# Changing an antibody Fv against glycine cleavage system H protein

The target is the lipoyl-binding domain of glycine cleavage system H protein from Gloeobacter violaceus. Its site spans an N-terminal strand, the following helix and nearby loops and strands.

Target sequence: TVVVGVTSYAVDQLGDIVFVSLPEEGDRINRGDSFGSIESVKAVEELYAPLSGTVLSVNTVAVEDPALIGSDPYGDGWLIKVR

Starting Fv: VH: EVQLVESGGGLVQPGGSLRLSCAASGFDLGIYWMNWVRQAPGKGLEWVGEIKNELDSYTTHYAESVKGRFTISRDDSKNSLYLQMNSLKTEDTAVYYCARYDSDGFLYLFDEDGAAPWGQGTTVTVSS VL: DIVMTQTPLSLSVTPGQPASISCKSSQSLTYGKRYTYLNWVLQKPGQSPQRLIYEASYRDSGVPDRFSGSGSGTDFTLKISRVEAEDVGVYYCMQTRSPYTFGQGTKLEIK

A model of the two together, with the target as the first chain:
Amino acid sequence: TVVVGVTSYAVDQLGDIVFVSLPEEGDRINRGDSFGSIESVKAVEELYAPLSGTVLSVNTVAVEDPALIGSDPYGDGWLIKVR
Amino acid sequence: EVQLVESGGGLVQPGGSLRLSCAASGFDLGIYWMNWVRQAPGKGLEWVGEIKNELDSYTTHYAESVKGRFTISRDDSKNSLYLQMNSLKTEDTAVYYCARYDSDGFLYLFDEDGAAPWGQGTTVTVSS
Amino acid sequence: DIVMTQTPLSLSVTPGQPASISCKSSQSLTYGKRYTYLNWVLQKPGQSPQRLIYEASYRDSGVPDRFSGSGSGTDFTLKISRVEAEDVGVYYCMQTRSPYTFGQGTKLEIK
């Protein structure tokens, strides 16, 4: 199981994160294709899948409170877990 | 479970060649950037070079000390990483480790069970 | 290349006492406000290296909370709040702004 999230580098580039769109549990994602999007006060960016697999978990807490992604990207601010 | 195993080390004369292998198990090597690190007897760790994944066109970079003599390659279908070492010198004597990166700069890809693996190492001795 | 300088190179510590290792880089390892190109790696006797800390301050999974990393720019510190026997080994700081380079290592022993 691989945990996917944004790095602190990405958070610095994005600025204040206000919205994230992620797949659902059970969805198949394919490497190189968009699996979601992330919106900051500056821009909207596509999230491109770094691997192919099935989404096992989605961080619904982060979807409901996107600021978490910026404040704790490696902890509670993860995005998806993939097999 | 997640494991890297190096092989191919041995004794070789200066000017000789040797090819090291790194076999990955428990994960898809093709996802990740990979690197080689070495440790001379009684010395610290030294980075040898890296190879990126297919999305980054398998681009390689090398430490100045090995540039032009060593070549890193990979075969993702065999889940394996390679280090071709040519024109070997006595200062290339070391234990050679392969290691995995867990980020492409924008996204991280962490195994839920622990840190990115290092292999157990394979010993290269360059001596007359 | 970025030169990494560790102090001390050797440390002998009574069990239960704290330890502190300093790492200084020849160039800044901080990008933006948060990203730091600095890892700490432990090589226990007879074992392969393993990462303890990434981005200066984040512990890897399974690393005890008695280990903590701090610092920014060119000055970094690894602290062990209470040294245990299992902590013996050589600690390296490592910068990840290509090409990677390591400090000389700090050997931790139990007194």

All structures here are predicted, and every outcome is computed from their interfaces rather than measured. Numbering is sequential along each chain. Binder residues are labelled heavy or light, and the rest belong to the target. Each step modifies the current lead, initially the starting Fv.

## Step 1: heavy Tyr32Phe and Tyr108Ile

Heavy Tyr32 in CDR-H1 grazes Val2. Heavy Tyr108 in CDR-H3 lies along Val3 through Thr7, Pro73 and Tyr74, hydrogen-bonding to the Gly5 and Pro73 backbones. The variant is predicted to lower affinity.

Heavy Phe32 makes no steady contact, and heavy Ile108 keeps only Gly5 and Tyr74. The two changes' effects cannot be separated.

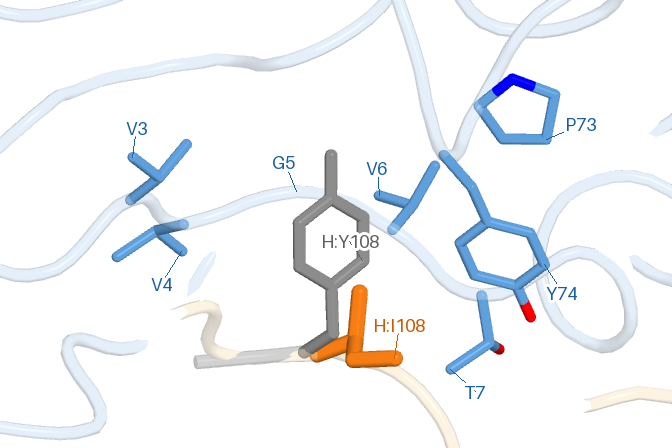
Heavy Tyr108Ile near Gly5, Pro73 and Tyr74, with the old side chain gray, the new one orange and target residues blue. Only one of the repeated predictions is pictured each time, with dashes for its possible hydrogen bonds; the text goes by what most predictions agree on, which may be fewer bonds.

## Step 2: heavy Asp113Gly, light Arg34His

Heavy Asp113 in CDR-H3 has no stable target contact. Light Arg34 in CDR-L1 hydrogen-bonds to Asp12 and Gly70 and rests against Pro73. The variant is modelled as a slightly weaker binder than the current lead.

Light His34 retains Asp12 but loses Gly70 and Pro73, while heavy Gly113 stays unengaged. Added loop flexibility from glycine may contribute.

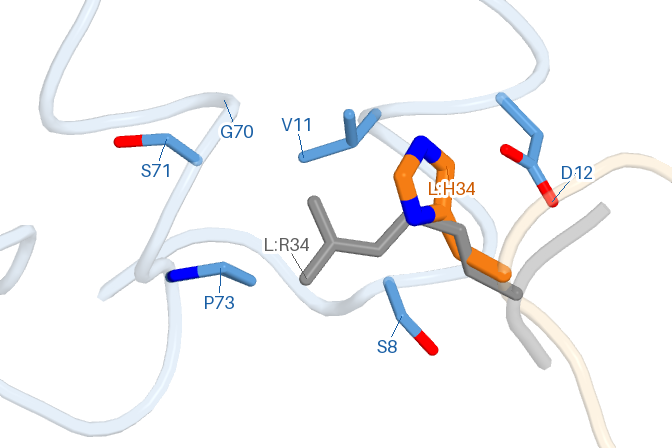
Light Arg34His near Asp12, Gly70 and Pro73.

## Step 3: heavy Tyr101Gly and Asp113Gly, light Arg34Gly

Of these residues, only light Arg34 steadily engages the target, at Asp12, Gly70 and Pro73. Together, the changes slightly reduce predicted binding.

Light Gly34 merely brushes Ser8, and neither CDR-H3 glycine gains a partner. The small penalty suggests that the arginine's contacts are not essential.

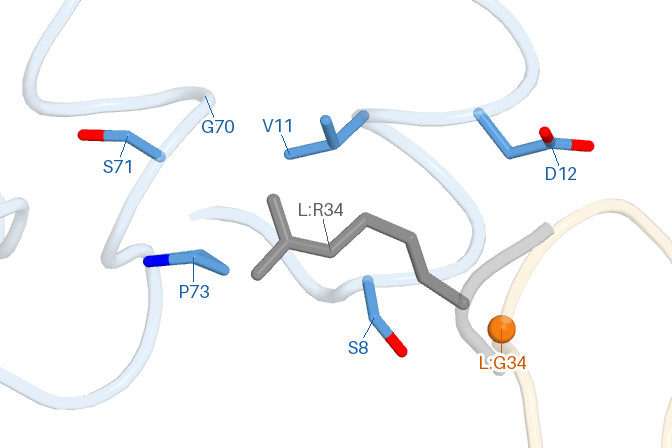
Light Arg34Gly near Ser8, Asp12 and Gly70.

## Step 4: heavy Gly105Asp and Tyr108Pro, light Tyr31Leu

The backbones of heavy Gly105 and Tyr108 bond to Thr7 and Gly5, respectively. Light Tyr31 in CDR-L1 touches Tyr9 and hydrogen-bonds to Gln13. The computed effect on binding is a large decrease.

The complex cannot be modelled reliably. Proline lacks an amide hydrogen and could disrupt strand pairing, though this step does not isolate it.

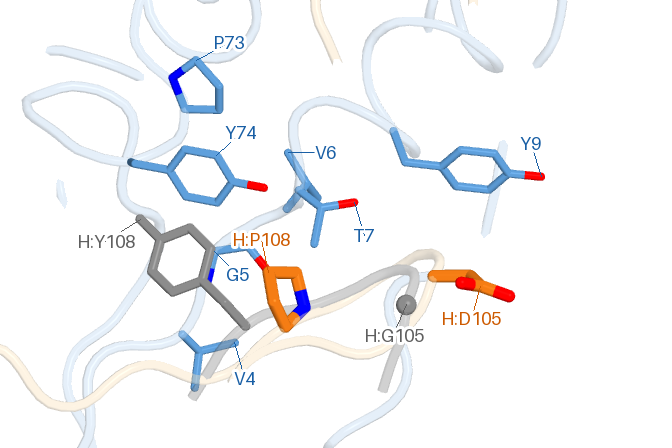
Heavy Tyr108Pro and Gly105Asp near Gly5, Thr7 and Tyr74.

## Step 5: heavy Leu107Arg and Asp111His, light Tyr54Gln

Heavy Leu107 nestles among Val4, Val6, Phe35 and Pro50, while heavy Asp111 skims Thr1 and Val2. Light Tyr54, in the framework, touches Tyr74. The prediction classes this variant as affinity-lowering.

Heavy Arg107 and His111 make backbone bonds to Thr7 and Val3, respectively, and light Gln54 still meets Tyr74. The leucine's packing is gone, plausibly because a charged side chain suits this nonpolar patch poorly.

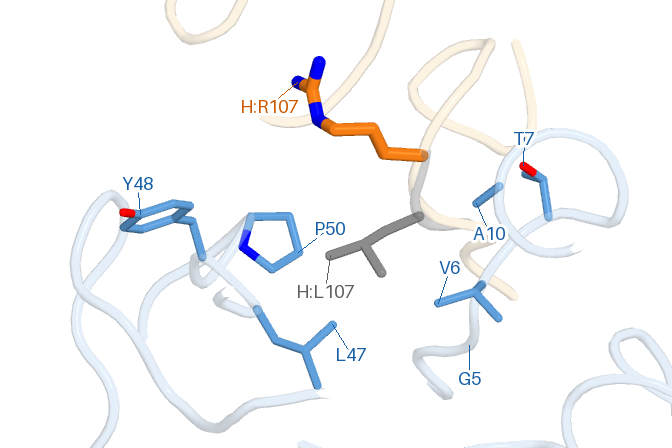
Heavy Leu107Arg near Val6, Thr7 and Pro50.

## Step 6: heavy Leu109Val and Phe110Tyr, light Arg34His

Heavy Leu109 touches Val2 and Pro50, and heavy Phe110 pairs with the Val3 backbone and meets Tyr74. Light Arg34 reaches Asp12, Gly70 and Pro73. This variant is expected to be the weaker binder.

Heavy Val109 keeps both partners, and light His34 trades Pro73 for Val11. Heavy Tyr110 shifts its packing from Tyr74 to Val3, so its added hydroxyl may be unwelcome.

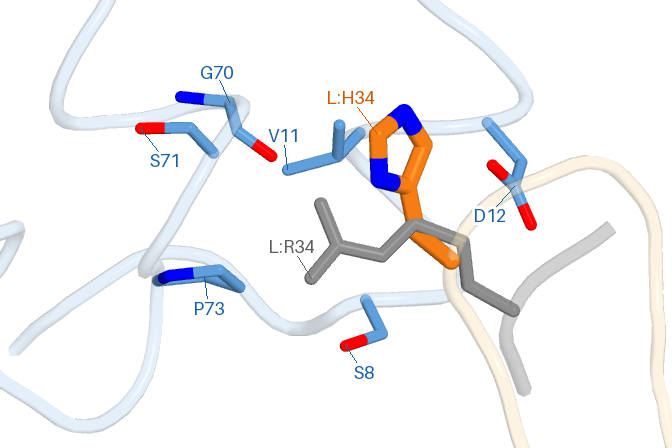
Light Arg34His near Val11, Asp12 and Gly70.

## Step 7: heavy Tyr108Pro

Heavy Tyr108 runs along the target's first strand, bonded backbone to backbone with Gly5. The change sharply reduces predicted binding.

No dependable pose emerges. Proline alone is enough for this, probably because it breaks the pairing and constrains the loop.

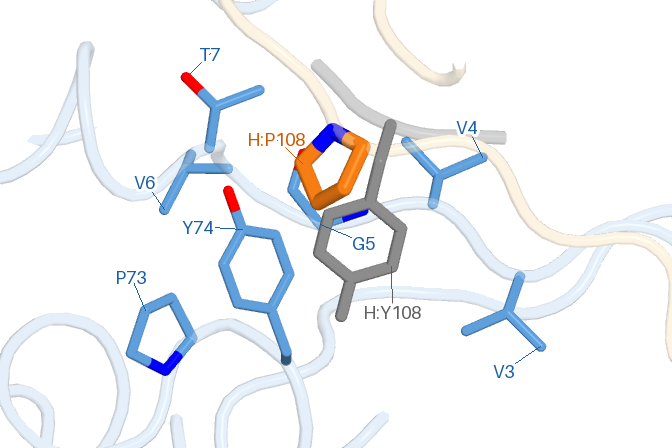
Heavy Tyr108Pro near Val4, Gly5 and Val6.

## Step 8: heavy Glu112His

Heavy Glu112 in CDR-H3 contacts Thr1 and Val3 and forms a salt bridge with Lys81. The computed effect on binding is a decrease.

Heavy His112 holds only Thr1. Losing the charge pair is the likely cost, perhaps along with the Val3 packing.

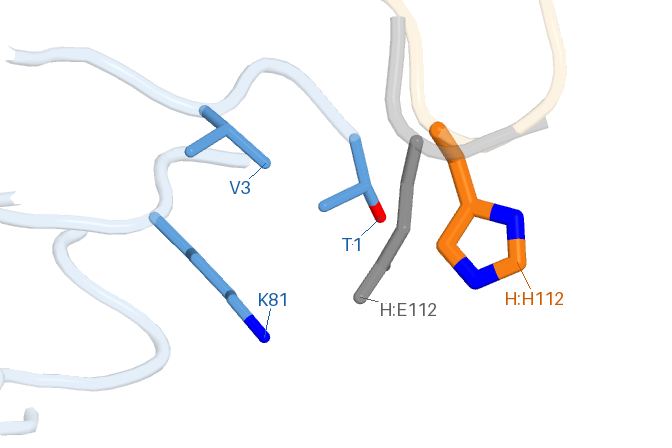
Heavy Glu112His near Thr1, Val3 and Lys81.

## Step 9: light Tyr31Phe and Tyr54Trp

Light Tyr31 touches Tyr9 and bonds to Gln13, while light Tyr54 leans on Tyr74. The pair is predicted to lower affinity.

Light Phe31 contacts Tyr9, Asp12 and Gln13 without the hydrogen bond, and light Trp54 stays on Tyr74. Either the missing hydroxyl or the bulkier ring could be responsible.

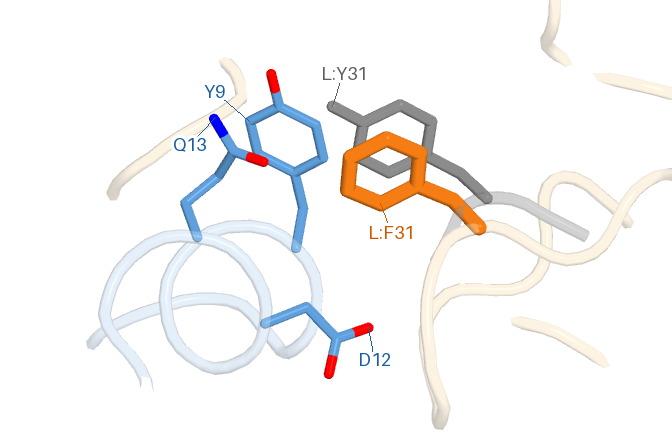
Light Tyr31Phe near Tyr9, Asp12 and Gln13.

## Step 10: light Arg34His and Tyr35His

Light Arg34 contacts Asp12, Gly70 and Pro73, and light Tyr35 sits against Ser8 and Tyr9. The variant is modelled as the stronger binder and becomes the current lead.

Light His34 engages Val11 and Asp12. Light His35 keeps its packing and adds hydrogen bonds to Ser8 and, through its backbone, Asp12. A better polar fit to the helix may explain the pair's gain.

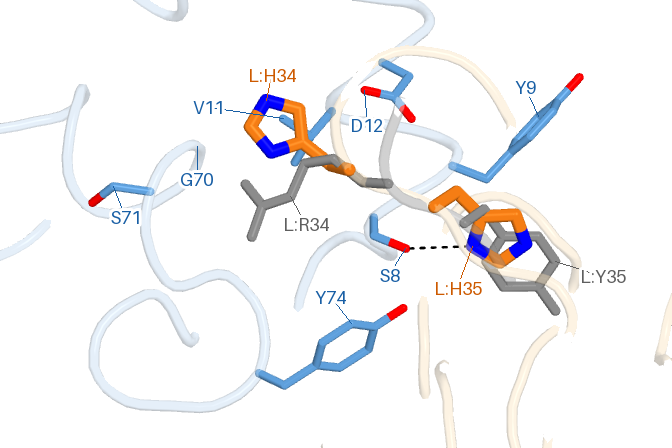
Light Arg34His and Tyr35His near Ser8, Tyr9, Val11 and Asp12.

## Step 11: heavy Phe106Met and Tyr108Phe, light Tyr58Leu

Heavy Phe106 bonds to Thr7 and touches Ala10 and Leu14. Heavy Tyr108 lines the strand and bonds to Pro73, and light Tyr58 in CDR-L2 meets Tyr74. These changes reduce predicted binding.

Heavy Met106 loses Leu14, heavy Phe108 loses Thr7 and Pro73, and light Leu58 keeps Tyr74. The Lys81 salt bridge also disappears, so several losses may add up.

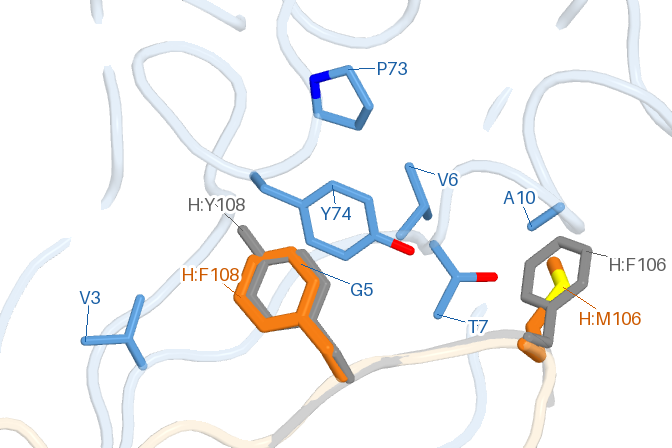
Heavy Tyr108Phe and Phe106Met near Thr7, Ala10 and Pro73.

## Step 12: light Tyr58Phe

Light Tyr58 rests against Tyr74. The computed effect on binding is a decrease.

Light Phe58 has no lasting contact, and light Tyr54 also leaves Tyr74. The hydroxyl may help position this aromatic cluster.

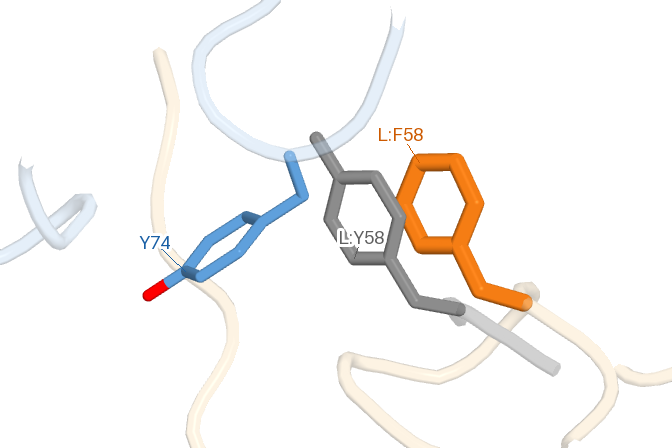
Light Tyr58Phe near Tyr74.

## Step 13: heavy Leu109Val

Heavy Leu109 lies against Val2 and Pro50. The change is predicted to enhance affinity and joins the current lead.

Heavy Val109 has the same partners, so contacts do not explain the gain. Valine's preference for strand conformations may help, a benefit possibly masked by the other changes in step 6.

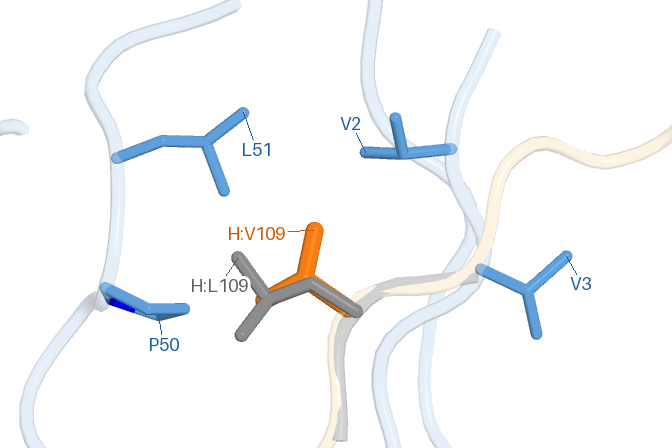
Heavy Leu109Val near Val2 and Pro50.

## Step 14: heavy Tyr108Ile and Phe110Tyr, light His34Arg

Heavy Tyr108 and Phe110 pair with the strand and touch Tyr74, while light His34 contacts Val11 and Asp12. This variant is expected to be a much weaker binder.

Heavy Ile108 keeps only Gly5 and Tyr74, heavy Tyr110 leaves Tyr74, and light Arg34 disengages. Neighbouring CDR-H3 residues lose packing too, suggesting a cumulative disturbance.

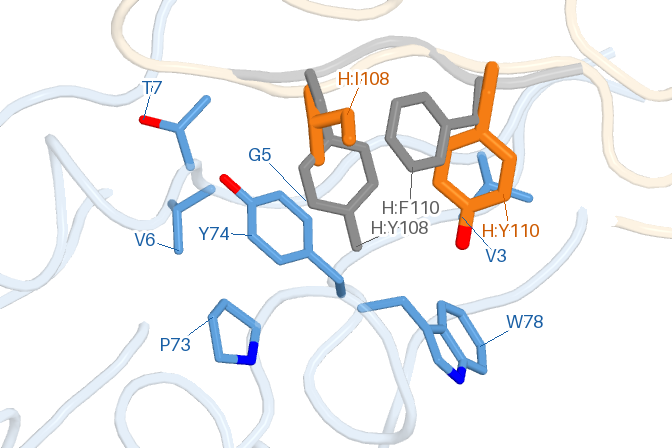
Heavy Tyr108Ile and Phe110Tyr near Val3, Gly5 and Tyr74.

## Step 15: heavy Tyr108Phe

Besides lining the strand, heavy Tyr108 hydrogen-bonds to the Pro73 backbone. The change leaves predicted binding about the same and is not kept.

Heavy Phe108 loses Pro73 but preserves the other contacts, so the hydroxyl appears dispensable.

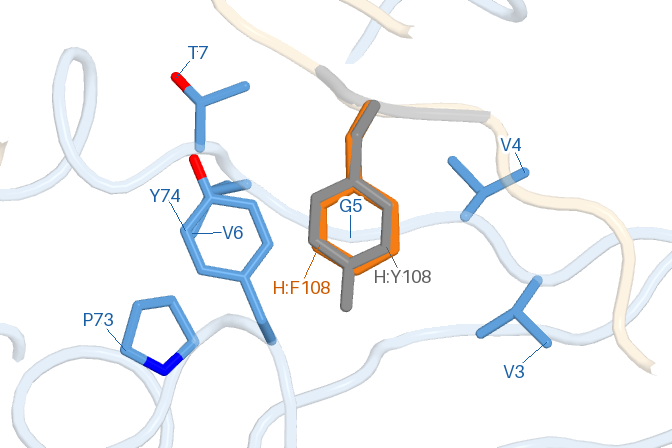
Heavy Tyr108Phe near Gly5, Pro73 and Tyr74.

## Step 16: heavy Tyr101Gln, Asp104Leu and Tyr108Phe

Heavy Tyr101 and Asp104 lack steady target contacts, whereas heavy Tyr108 engages the strand, Pro73 and Tyr74. The computed effect on binding is a large increase, and all three changes enter the current lead.

Heavy Gln101 remains unengaged, heavy Leu104 grazes Pro50, and heavy Phe108 sits as in step 15. That change was neutral alone, so the gain probably requires one or both of the others. Contacts explain little here, though altered loop shape or charge might.

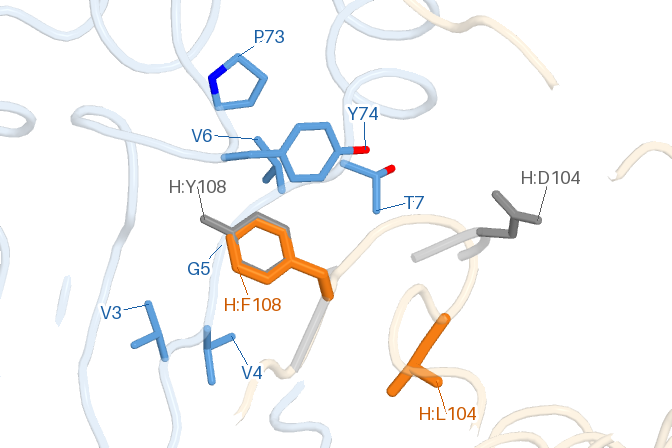
Heavy Tyr108Phe and Asp104Leu, shown with Gly5, Thr7 and Tyr74.

## Step 17: heavy Phe108Ile

Heavy Phe108 covers Val3 through Thr7 and Tyr74. The variant is predicted to roughly preserve affinity, and the current lead stands.

Heavy Ile108 touches only Gly5 and Tyr74 but keeps the backbone bond. In this background, pairing seems to matter more than the ring, which cautions against blaming isoleucine alone for steps 1 and 14.

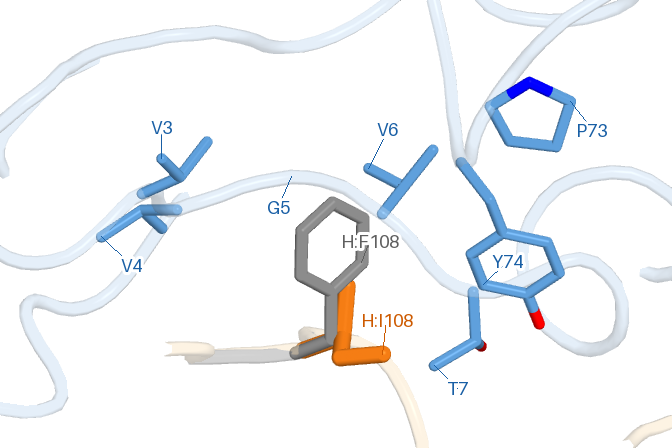
Heavy Phe108Ile near Gly5 and Tyr74.

## Step 18: heavy Ser103Tyr, light His34Arg and His35Tyr

Heavy Ser103 in CDR-H3 brushes Thr7, and the two light histidines cover Ser8, Tyr9, Val11 and Asp12. The variant is modelled as a slightly weaker binder.

Heavy Tyr103 settles against Thr7 and Tyr9, and light Arg34 adds Ser8 and Gly70. Light Tyr35 loses Ser8, and light Lys33 loses its bond to Asp12. These mixed shifts reveal no clear cause.

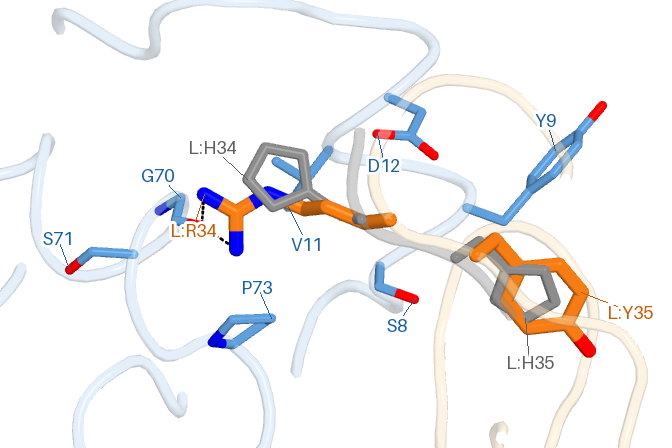
Light His34Arg and His35Tyr near Ser8, Asp12 and Gly70.

## Step 19: light His35Phe

Light His35 touches Ser8 and Tyr9 and bonds to Ser8 and Asp12. The change hardly alters predicted binding and is not adopted.

Light Phe35 keeps everything except the Ser8 hydrogen bond, so that bond is unlikely to explain step 10 by itself.

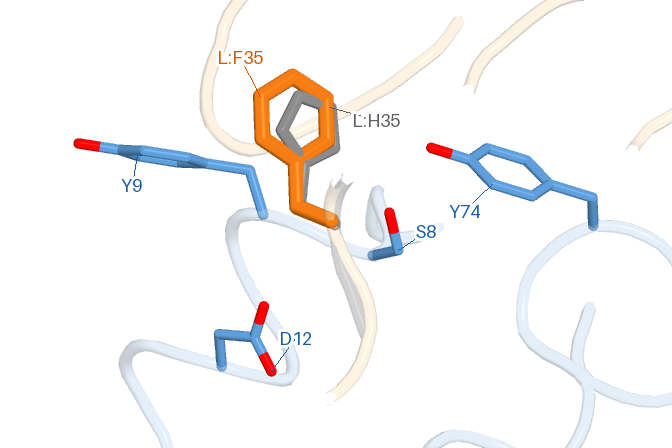
Light His35Phe near Ser8, Tyr9 and Asp12.

## The final design

The best design comes from step 16 and is predicted to bind far better than the start. It carries heavy Tyr101Gln, Asp104Leu, Tyr108Phe and Leu109Val, plus light Arg34His and Tyr35His.

Final Fv: VH: EVQLVESGGGLVQPGGSLRLSCAASGFDLGIYWMNWVRQAPGKGLEWVGEIKNELDSYTTHYAESVKGRFTISRDDSKNSLYLQMNSLKTEDTAVYYCARQDSLGFLFVFDEDGAAPWGQGTTVTVSS VL: DIVMTQTPLSLSVTPGQPASISCKSSQSLTYGKHHTYLNWVLQKPGQSPQRLIYEASYRDSGVPDRFSGSGSGTDFTLKISRVEAEDVGVYYCMQTRSPYTFGQGTKLEIK

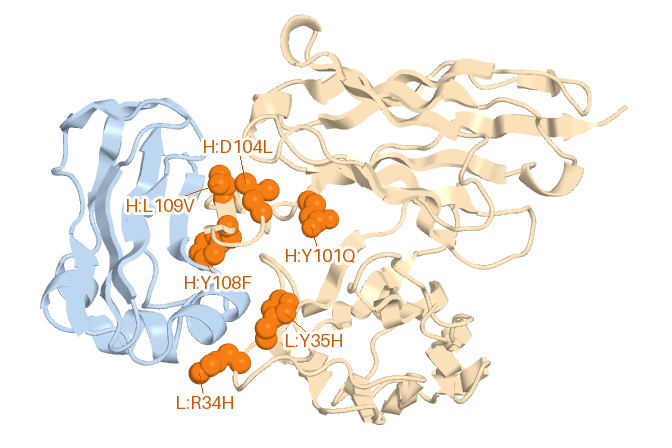
The final complex, with the target pale blue, the binder pale orange and side chains that differ from the start as orange spheres.

## What this target wants

The predictions favor a CDR-H3 whose backbone pairs with Thr7, Gly5, Val3 and Thr1 through heavy positions 106, 108, 110 and 112. Nonpolar heavy Phe106, Leu107, Val109 and Phe110 supply packing, and acidic heavy Glu112 meets Lys81. Heavy 108 accepts tyrosine, phenylalanine or, in the final background, isoleucine. Heavy Gln101 and Leu104 are favored in combination with heavy Phe108, despite making little direct contact.

On the light chain, the predictions favor Tyr31, His34 and either histidine or phenylalanine at 35 against the target helix, with light Tyr54 and Tyr58 around the target's Tyr74.

They argue most clearly against proline at heavy 108, histidine at heavy 112 and phenylalanine at light 58. Arginine at heavy 107 and tyrosine at heavy 110 also look unfavorable, though both appear only alongside other changes.